Researcher: The binder covers a patch where two helical stretches and the loop between them meet on a Ner winged helix-turn-helix DNA-binding domain-containing protein from Desulfurobacteriaceae.

The target sequence is: MIAKTSTRRYFGKNKAKRIKRIILQKYPTLKALAQELEVNPNTLRGVVNGTVFSRRIARLIEERVGEKLFPYTQAGGEK

The starting nanobody is: DVQLVESGGGLVQPGGSLRLSCAASESIFRKHFMAWYRQGPGEQRELVAVIFRDGSTDYADSVKGRFTISRDNAKNMVYLLMSNLRPEDTAVYYCNRRSDGPWGQGTQVTVSS

Predicted starting complex, target first:
Amino acid sequence: MIAKTSTRRYFGKNKAKRIKRIILQKYPTLKALAQELEVNPNTLRGVVNGTVFSRRIARLIEERVGEKLFPYTQAGGEK
Amino acid sequence: DVQLVESGGGLVQPGGSLRLSCAASESIFRKHFMAWYRQGPGEQRELVAVIFRDGSTDYADSVKGRFTISRDNAKNMVYLLMSNLRPEDTAVYYCNRRSDGPWGQGTQVTVSS
Repeated sequence: MIAKTSTRRYFGKNKAKRIKRIILQKYPTLKALAQELEVNPNTLRGVVNGTVFSRRIARLIEERVGEKLFPYTQAGGEK
Repeated sequence: DVQLVESGGGLVQPGGSLRLSCAASESIFRKHFMAWYRQGPGEQRELVAVIFRDGSTDYADSVKGRFTISRDNAKNMVYLLMSNLRPEDTAVYYCNRRSDGPWGQGTQVTVSS
């Protein structure tokens, strides 16, 4: 018998952990990055964790850290 | 044009207190969070505390209840009040906005019996 539990996610937890690690190499906390971007810290936390979709916030994060991080910010990723 | 100058370190006995100061330029201070980091002998630099633009704070677990970060917006100063100091708090302390530098000279805190 297999219990199936799903949580709505736009990418897996392993990618989310890697994104968070890369951000924290440059910022002391996710809240600090949210303050710099002038976005809601709970929303930014969700974007980083893969539970909230926002191409705009994801691209702002990538711009500040200088790396491609999110699968849906690529050309064609949303088209 | 951006300078962050740390001061206030010194030698103190276990259980003692110190207050560190960080002077920052106005252009950075008003718009951003500020943080204290530390690097002990042979260790990687680690976050100690963050103070946000609105005055809210966040602390590393190892210093919660012992350290207090504060800011004086009129003077563009950030402080770290360290109480009940332990030998493991021995480190060079740095203030900065980001975790990747650039770093100033820092201020040495030595806790030794």

Modeller: The target's Tyr27, Pro28 and Thr29 lie in that loop, with Gln25 and Lys26 in the helix before it and Lys31, Ala32, Gln35 and Glu36 in the helix after. Numbering is sequential along each chain, with no antibody scheme. All structures and outcomes here are computed, not measured. Each variant is compared with the baseline, the best design so far.

Researcher: In the binder's CDR3, Ser99 lies against the target's Lys26 and hydrogen-bonds to the backbones of Lys26 and Tyr27. What does S99E do?

Modeller: It is predicted to be very harmful, and no reliable binding arrangement emerges. A larger, charged side chain probably cannot fit so close to the target's backbone.

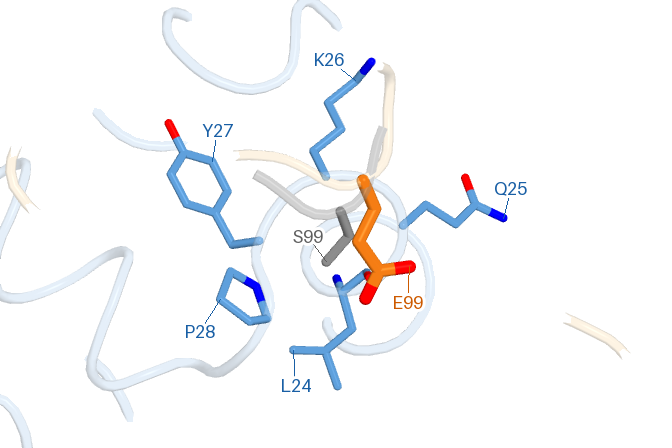
S99E beside target Lys26, Tyr27 and Pro28, with the old side chain gray, the new one orange and target residues blue. Only one of the repeated predictions is pictured each time, with dashes for its possible hydrogen bonds; the text goes by what most predictions agree on, which may be fewer bonds.

Researcher: His32, in CDR1, rests against the target's Glu36. How does H32S fare?

Modeller: It ranks higher and becomes the baseline. Ser32 only grazes the target's Gln35, so new contacts do not explain the gain. The histidine may have been an awkward fit.

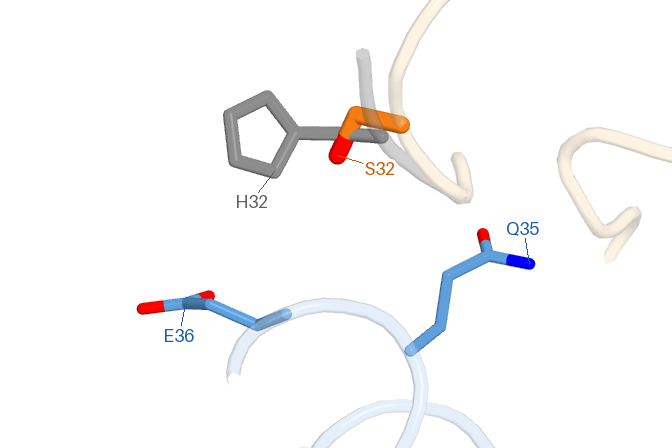
H32S with target Gln35 and Glu36.

Researcher: Phe52, in CDR2, lies along the target's Lys31, Ala32 and Gln35. What about F52Y?

Modeller: That substitution is predicted to be helpful and is carried forward. Tyr52 stays against Lys31 and Ala32 and gains a hydrogen bond to the target's Thr29, although the binder's Phe33 loses a backbone hydrogen bond to Gln35. The likely benefit is a hydroxyl that finds a partner while the ring keeps covering the helix.

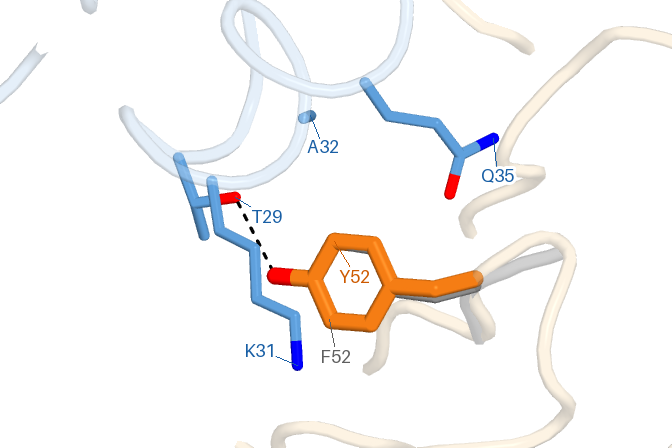
F52Y with target Thr29, Lys31, Ala32 and Gln35.

Researcher: Its neighbour Arg53 touches the target's Gln35 and makes a backbone hydrogen bond to it. What happens with R53N?

Modeller: It is predicted to be harmless, with no gain, so Arg53 stays. Asn53 keeps both interactions, as might be expected when the bond uses the main chain.

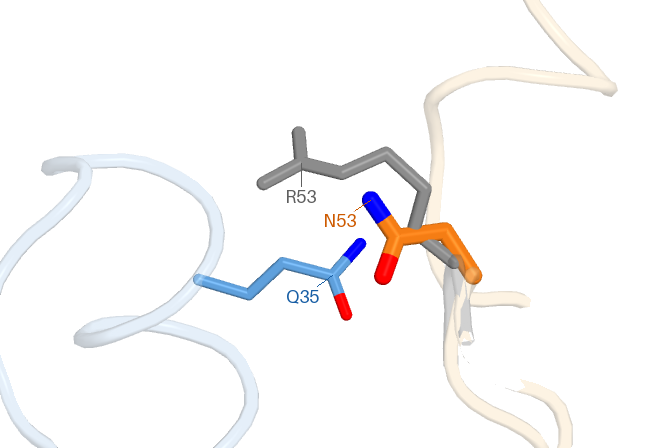
R53N with target Gln35.

Researcher: The binder's Tyr52 now bonds to Thr29 and covers Lys31 and Ala32. And with Y52R?

Modeller: The variant ranks far lower, and its placement on the target is uncertain. Arginine gives up the ring and would bring positive charge near Lys31, either of which could be responsible.

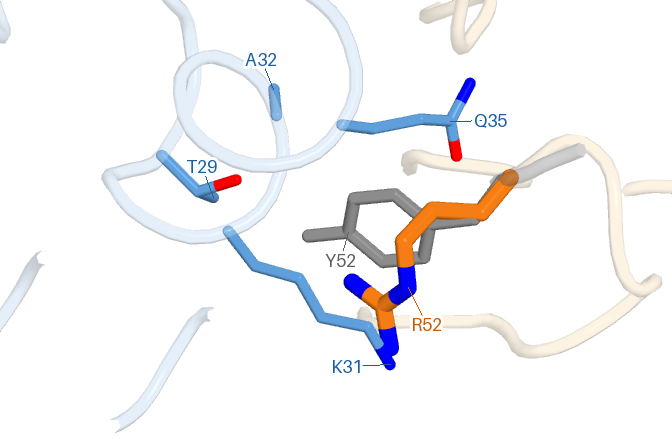
Y52R laid onto the baseline's pose, with target Thr29, Lys31, Ala32 and Gln35.

Researcher: Phe33, in CDR1, contacts the target's Tyr27, Pro28 and Ala32. How does F33A compare?

Modeller: It ranks lower. Ala33 reaches only Ala32, which suggests that the ring's nonpolar contact with the target loop matters.

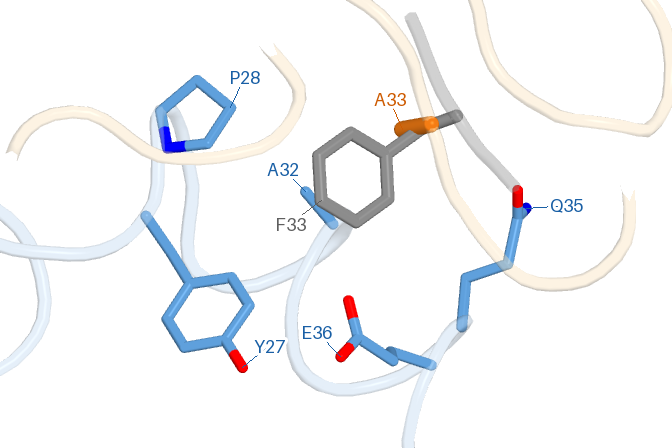
F33A with target Tyr27, Pro28 and Ala32.

Researcher: What if Y52D replaces the binder tyrosine that contacts Thr29, Lys31 and Ala32?

Modeller: The prediction is strongly harmful, with no dependable pose. Aspartate might seem a match for Lys31, but it is short and charged, and probably cannot replace the ring's broad contact.

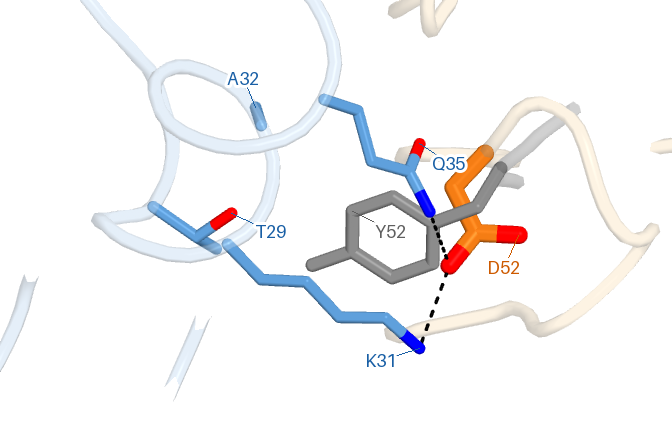
Y52D with target Thr29, Lys31, Ala32 and Gln35.

Researcher: F33M puts a flexible nonpolar chain where the binder's ring meets Tyr27, Pro28 and Ala32. What is the result?

Modeller: It ranks much lower. Met33 touches Pro28 and Ala32 but misses Tyr27, and the binder's Val50 loses contact with Pro28. The flat ring's shape seems to matter beyond its hydrophobicity. The contacts do not make clear why methionine fares worse than alanine.

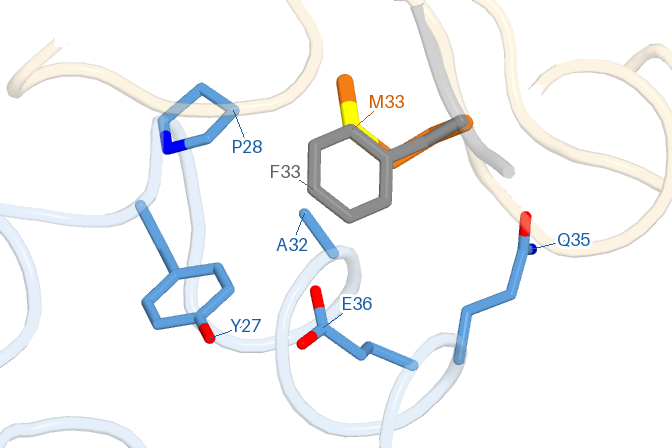
F33M with target Tyr27, Pro28 and Ala32.

Researcher: Y52Q offers a neutral amide in place of the binder's tyrosine at Thr29, Lys31 and Ala32. Where does it rank?

Modeller: Far lower, and the complex cannot be modelled with confidence. Since glutamine is uncharged and can form hydrogen bonds, the missing ring is the likelier problem.

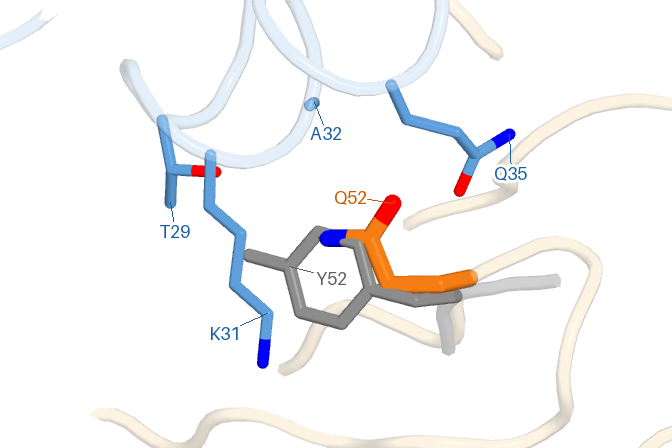
Y52Q with target Thr29, Lys31, Ala32 and Gln35.

Researcher: What about R53T, at the binder arginine that touches Gln35 and bonds to it through the backbone?

Modeller: It is predicted to be harmless, and the baseline is unchanged. Thr53 keeps those contacts and adds another hydrogen bond to Gln35 without a clear benefit. An exposed hydrogen bond may do little more than replace one with water.

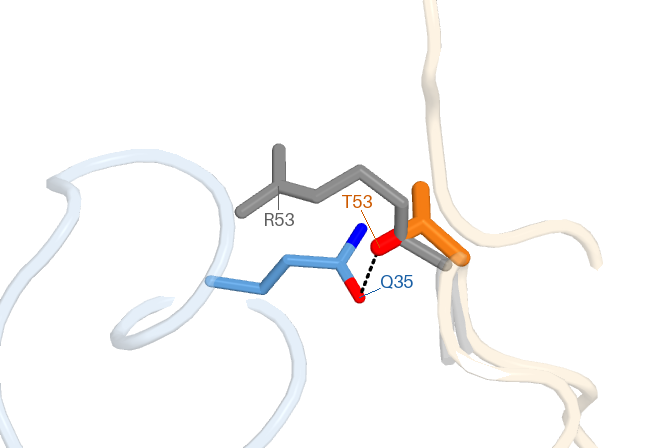
R53T with target Gln35.

Researcher: Arg97, in CDR3, forms a salt bridge with the target's Glu36. What does R97Y do?

Modeller: This substitution is predicted to be harmful. Tyr97 only brushes the target's Pro28, so the salt bridge appears to be lost with little in return.

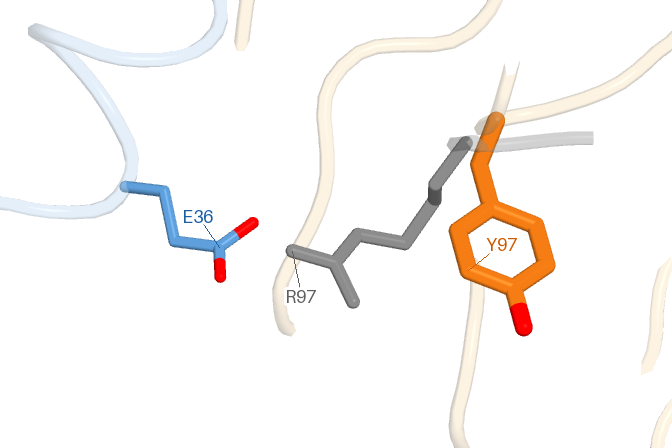
R97Y with target Glu36.

Researcher: The binder's Arg98 lies against the target's Lys26 and Tyr27 and bonds to the Lys26 backbone, with the two positive charges close together. How does R98Y fare?

Modeller: It ranks higher and is the new baseline. Tyr98 sits against Lys26, Tyr27 and Glu36, and hydrogen-bonds to Glu36. Elsewhere in the binder, Arg97 loses its salt bridge to Glu36, Asp100 loses one to Lys26, and Ser99 no longer packs against Tyr27. A neutral ring that spans the site and removes the repulsion plausibly outweighs those losses.

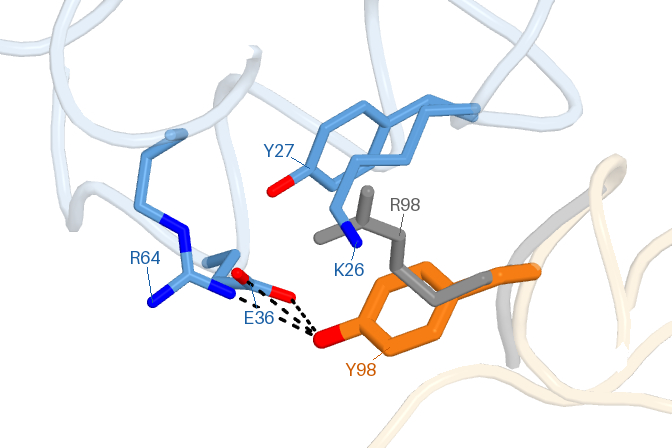
R98Y with target Lys26, Tyr27, Glu36 and Arg64.

Researcher: Asp100, also in CDR3, touches the target's Lys26 and shares a backbone hydrogen bond with Gln25. What about D100N?

Modeller: It is predicted to be harmless but no better, so Asp100 remains. Asn100 still touches Lys26, though the Gln25 bond is gone. Neither that bond nor the charge appears essential in this baseline.

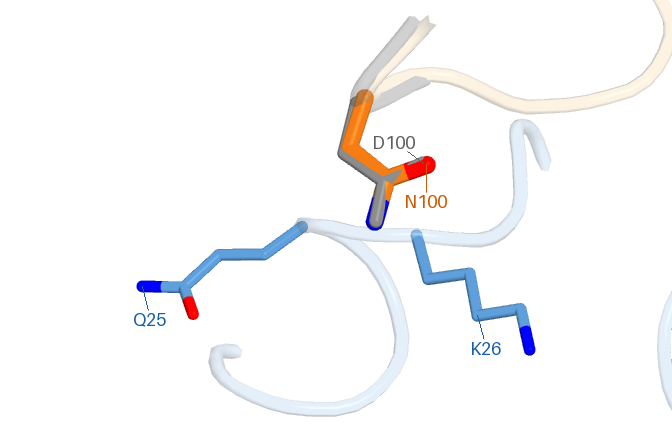
D100N with target Gln25 and Lys26.

Researcher: With Tyr98 in place, the binder's Tyr52 still contacts Thr29, Lys31 and Ala32. How does Y52D compare in this setting?

Modeller: Again it ranks far lower. This time there is a modelled pose, in which Asp52 touches only Gln35 and makes no salt bridge to Lys31. The change in CDR3 does not seem to make the ring dispensable.

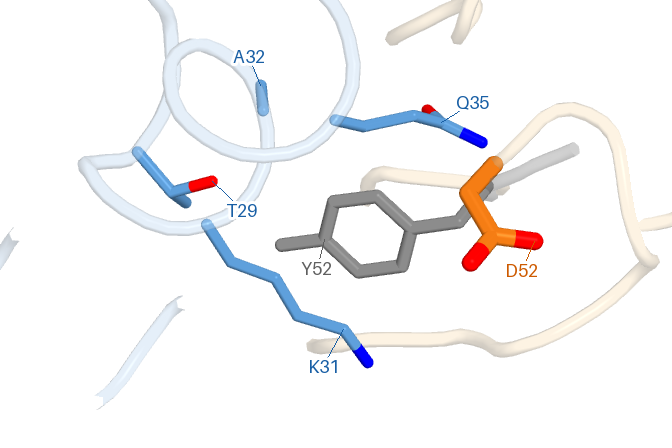
Y52D with target Thr29, Lys31, Ala32 and Gln35.

Researcher: The binder's Tyr98 lies against Lys26, Tyr27 and Glu36, and bonds to Glu36. What happens with Y98E?

Modeller: It is predicted to be very harmful. Glu98 forms a salt bridge with Lys26, and Arg97 regains its own with Glu36, but the ring's packing is gone and Glu98 sits near the negative Glu36. With opposite target charges flanking this position, either charge on the binder probably meets some repulsion.

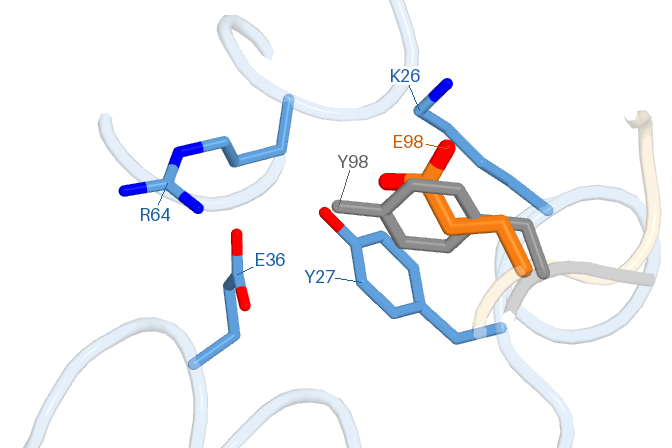
Y98E with target Lys26, Tyr27, Glu36 and Arg64.

Researcher: In this baseline the binder's Phe33 touches Tyr27, Pro28, Ala32 and Gln35. What is the outcome of F33P?

Modeller: The variant ranks much lower. Pro33 keeps only Ala32 and Gln35. The binder's Tyr52 picks up contact with Gln35, but Val50 loses Pro28. The grip on the target loop is probably weakened, and proline may also distort CDR1.

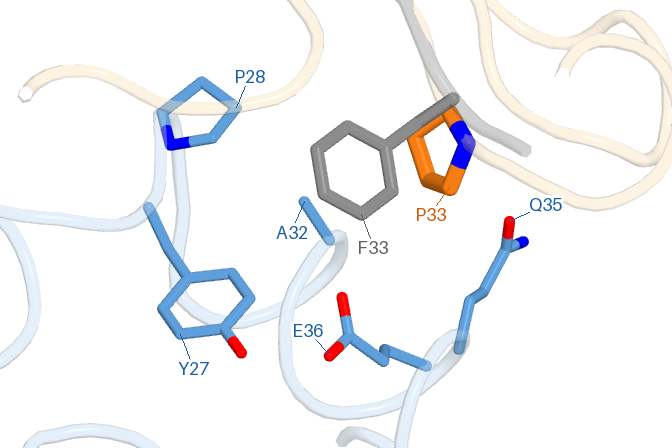
F33P with target Tyr27, Pro28, Ala32 and Gln35.

Researcher: And Y52M, which puts a nonpolar chain where the binder's tyrosine meets Thr29, Lys31 and Ala32?

Modeller: It ranks lower. Met52 lies along Lys31, Ala32 and Gln35, but the Thr29 hydrogen bond disappears, as does one from the binder's Ser56 to Lys31. Nonpolar bulk seems to do part of the ring's job, which would explain a smaller drop than with arginine, aspartate or glutamine.

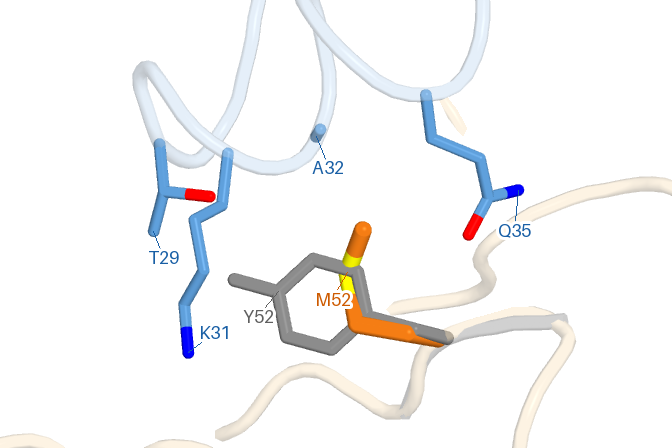
Y52M with target Thr29, Lys31, Ala32 and Gln35.

Researcher: What does F33E do to the binder position that touches Tyr27, Pro28, Ala32 and Gln35?

Modeller: It is predicted to be severely harmful and yields no trustworthy pose. Glutamate would remove the ring and put a charge on a largely nonpolar patch, with Glu36 nearby.

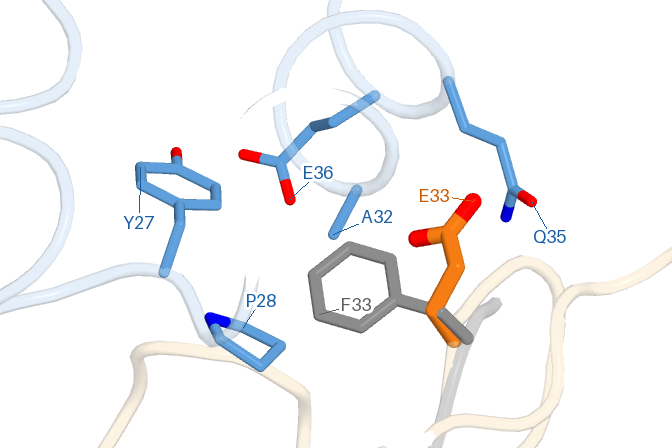
F33E laid onto the baseline's pose, with target Tyr27, Pro28, Ala32, Gln35 and Glu36.

Researcher: Which design comes out best overall?

Modeller: The one carrying H32S, F52Y and R98Y. It ranks far higher than the starting nanobody, and its interface is predicted with confidence.

Its sequence is: DVQLVESGGGLVQPGGSLRLSCAASESIFRKSFMAWYRQGPGEQRELVAVIYRDGSTDYADSVKGRFTISRDNAKNMVYLLMSNLRPEDTAVYYCNRYSDGPWGQGTQVTVSS

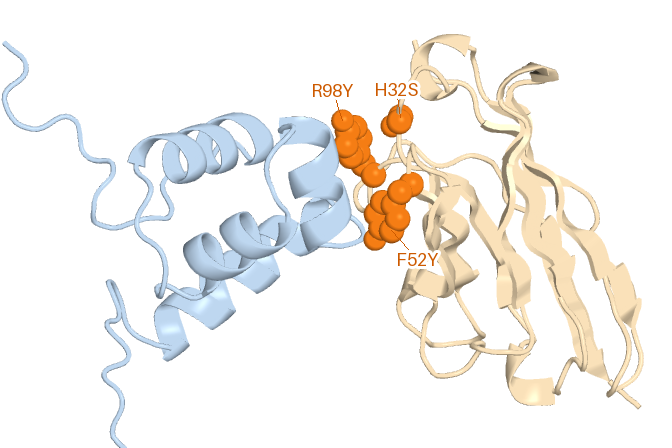
The whole final complex, with the target pale blue, the binder pale orange and the side chains that differ from the start as orange spheres.

Researcher: So what does this target want from a binder?

Modeller: The predictions favor three aromatic side chains on the binder. Phe33 covers the target's Tyr27, Pro28 and Ala32, while the binder's Ala35, Leu47 and Val50 also gather around Pro28. Tyr52 lies on Lys31 and Ala32 and bonds to Thr29, and Tyr98 spans Lys26, Tyr27 and Glu36.

Around those rings, the predictions favor serine over histidine at binder position 32, and keeping Ser99 against the target's backbone. Arg97 is preferred to tyrosine, though that comparison predates the loss of its salt bridge. Position 53 accepts asparagine or threonine, and position 100 accepts asparagine.

The predictions argue against replacing the rings at 33 and 52 with small, flexible or charged side chains, and against glutamate at 98 or 99. Although the target offers charged partners, well-fitted rings are expected to serve binding here better than added salt bridges.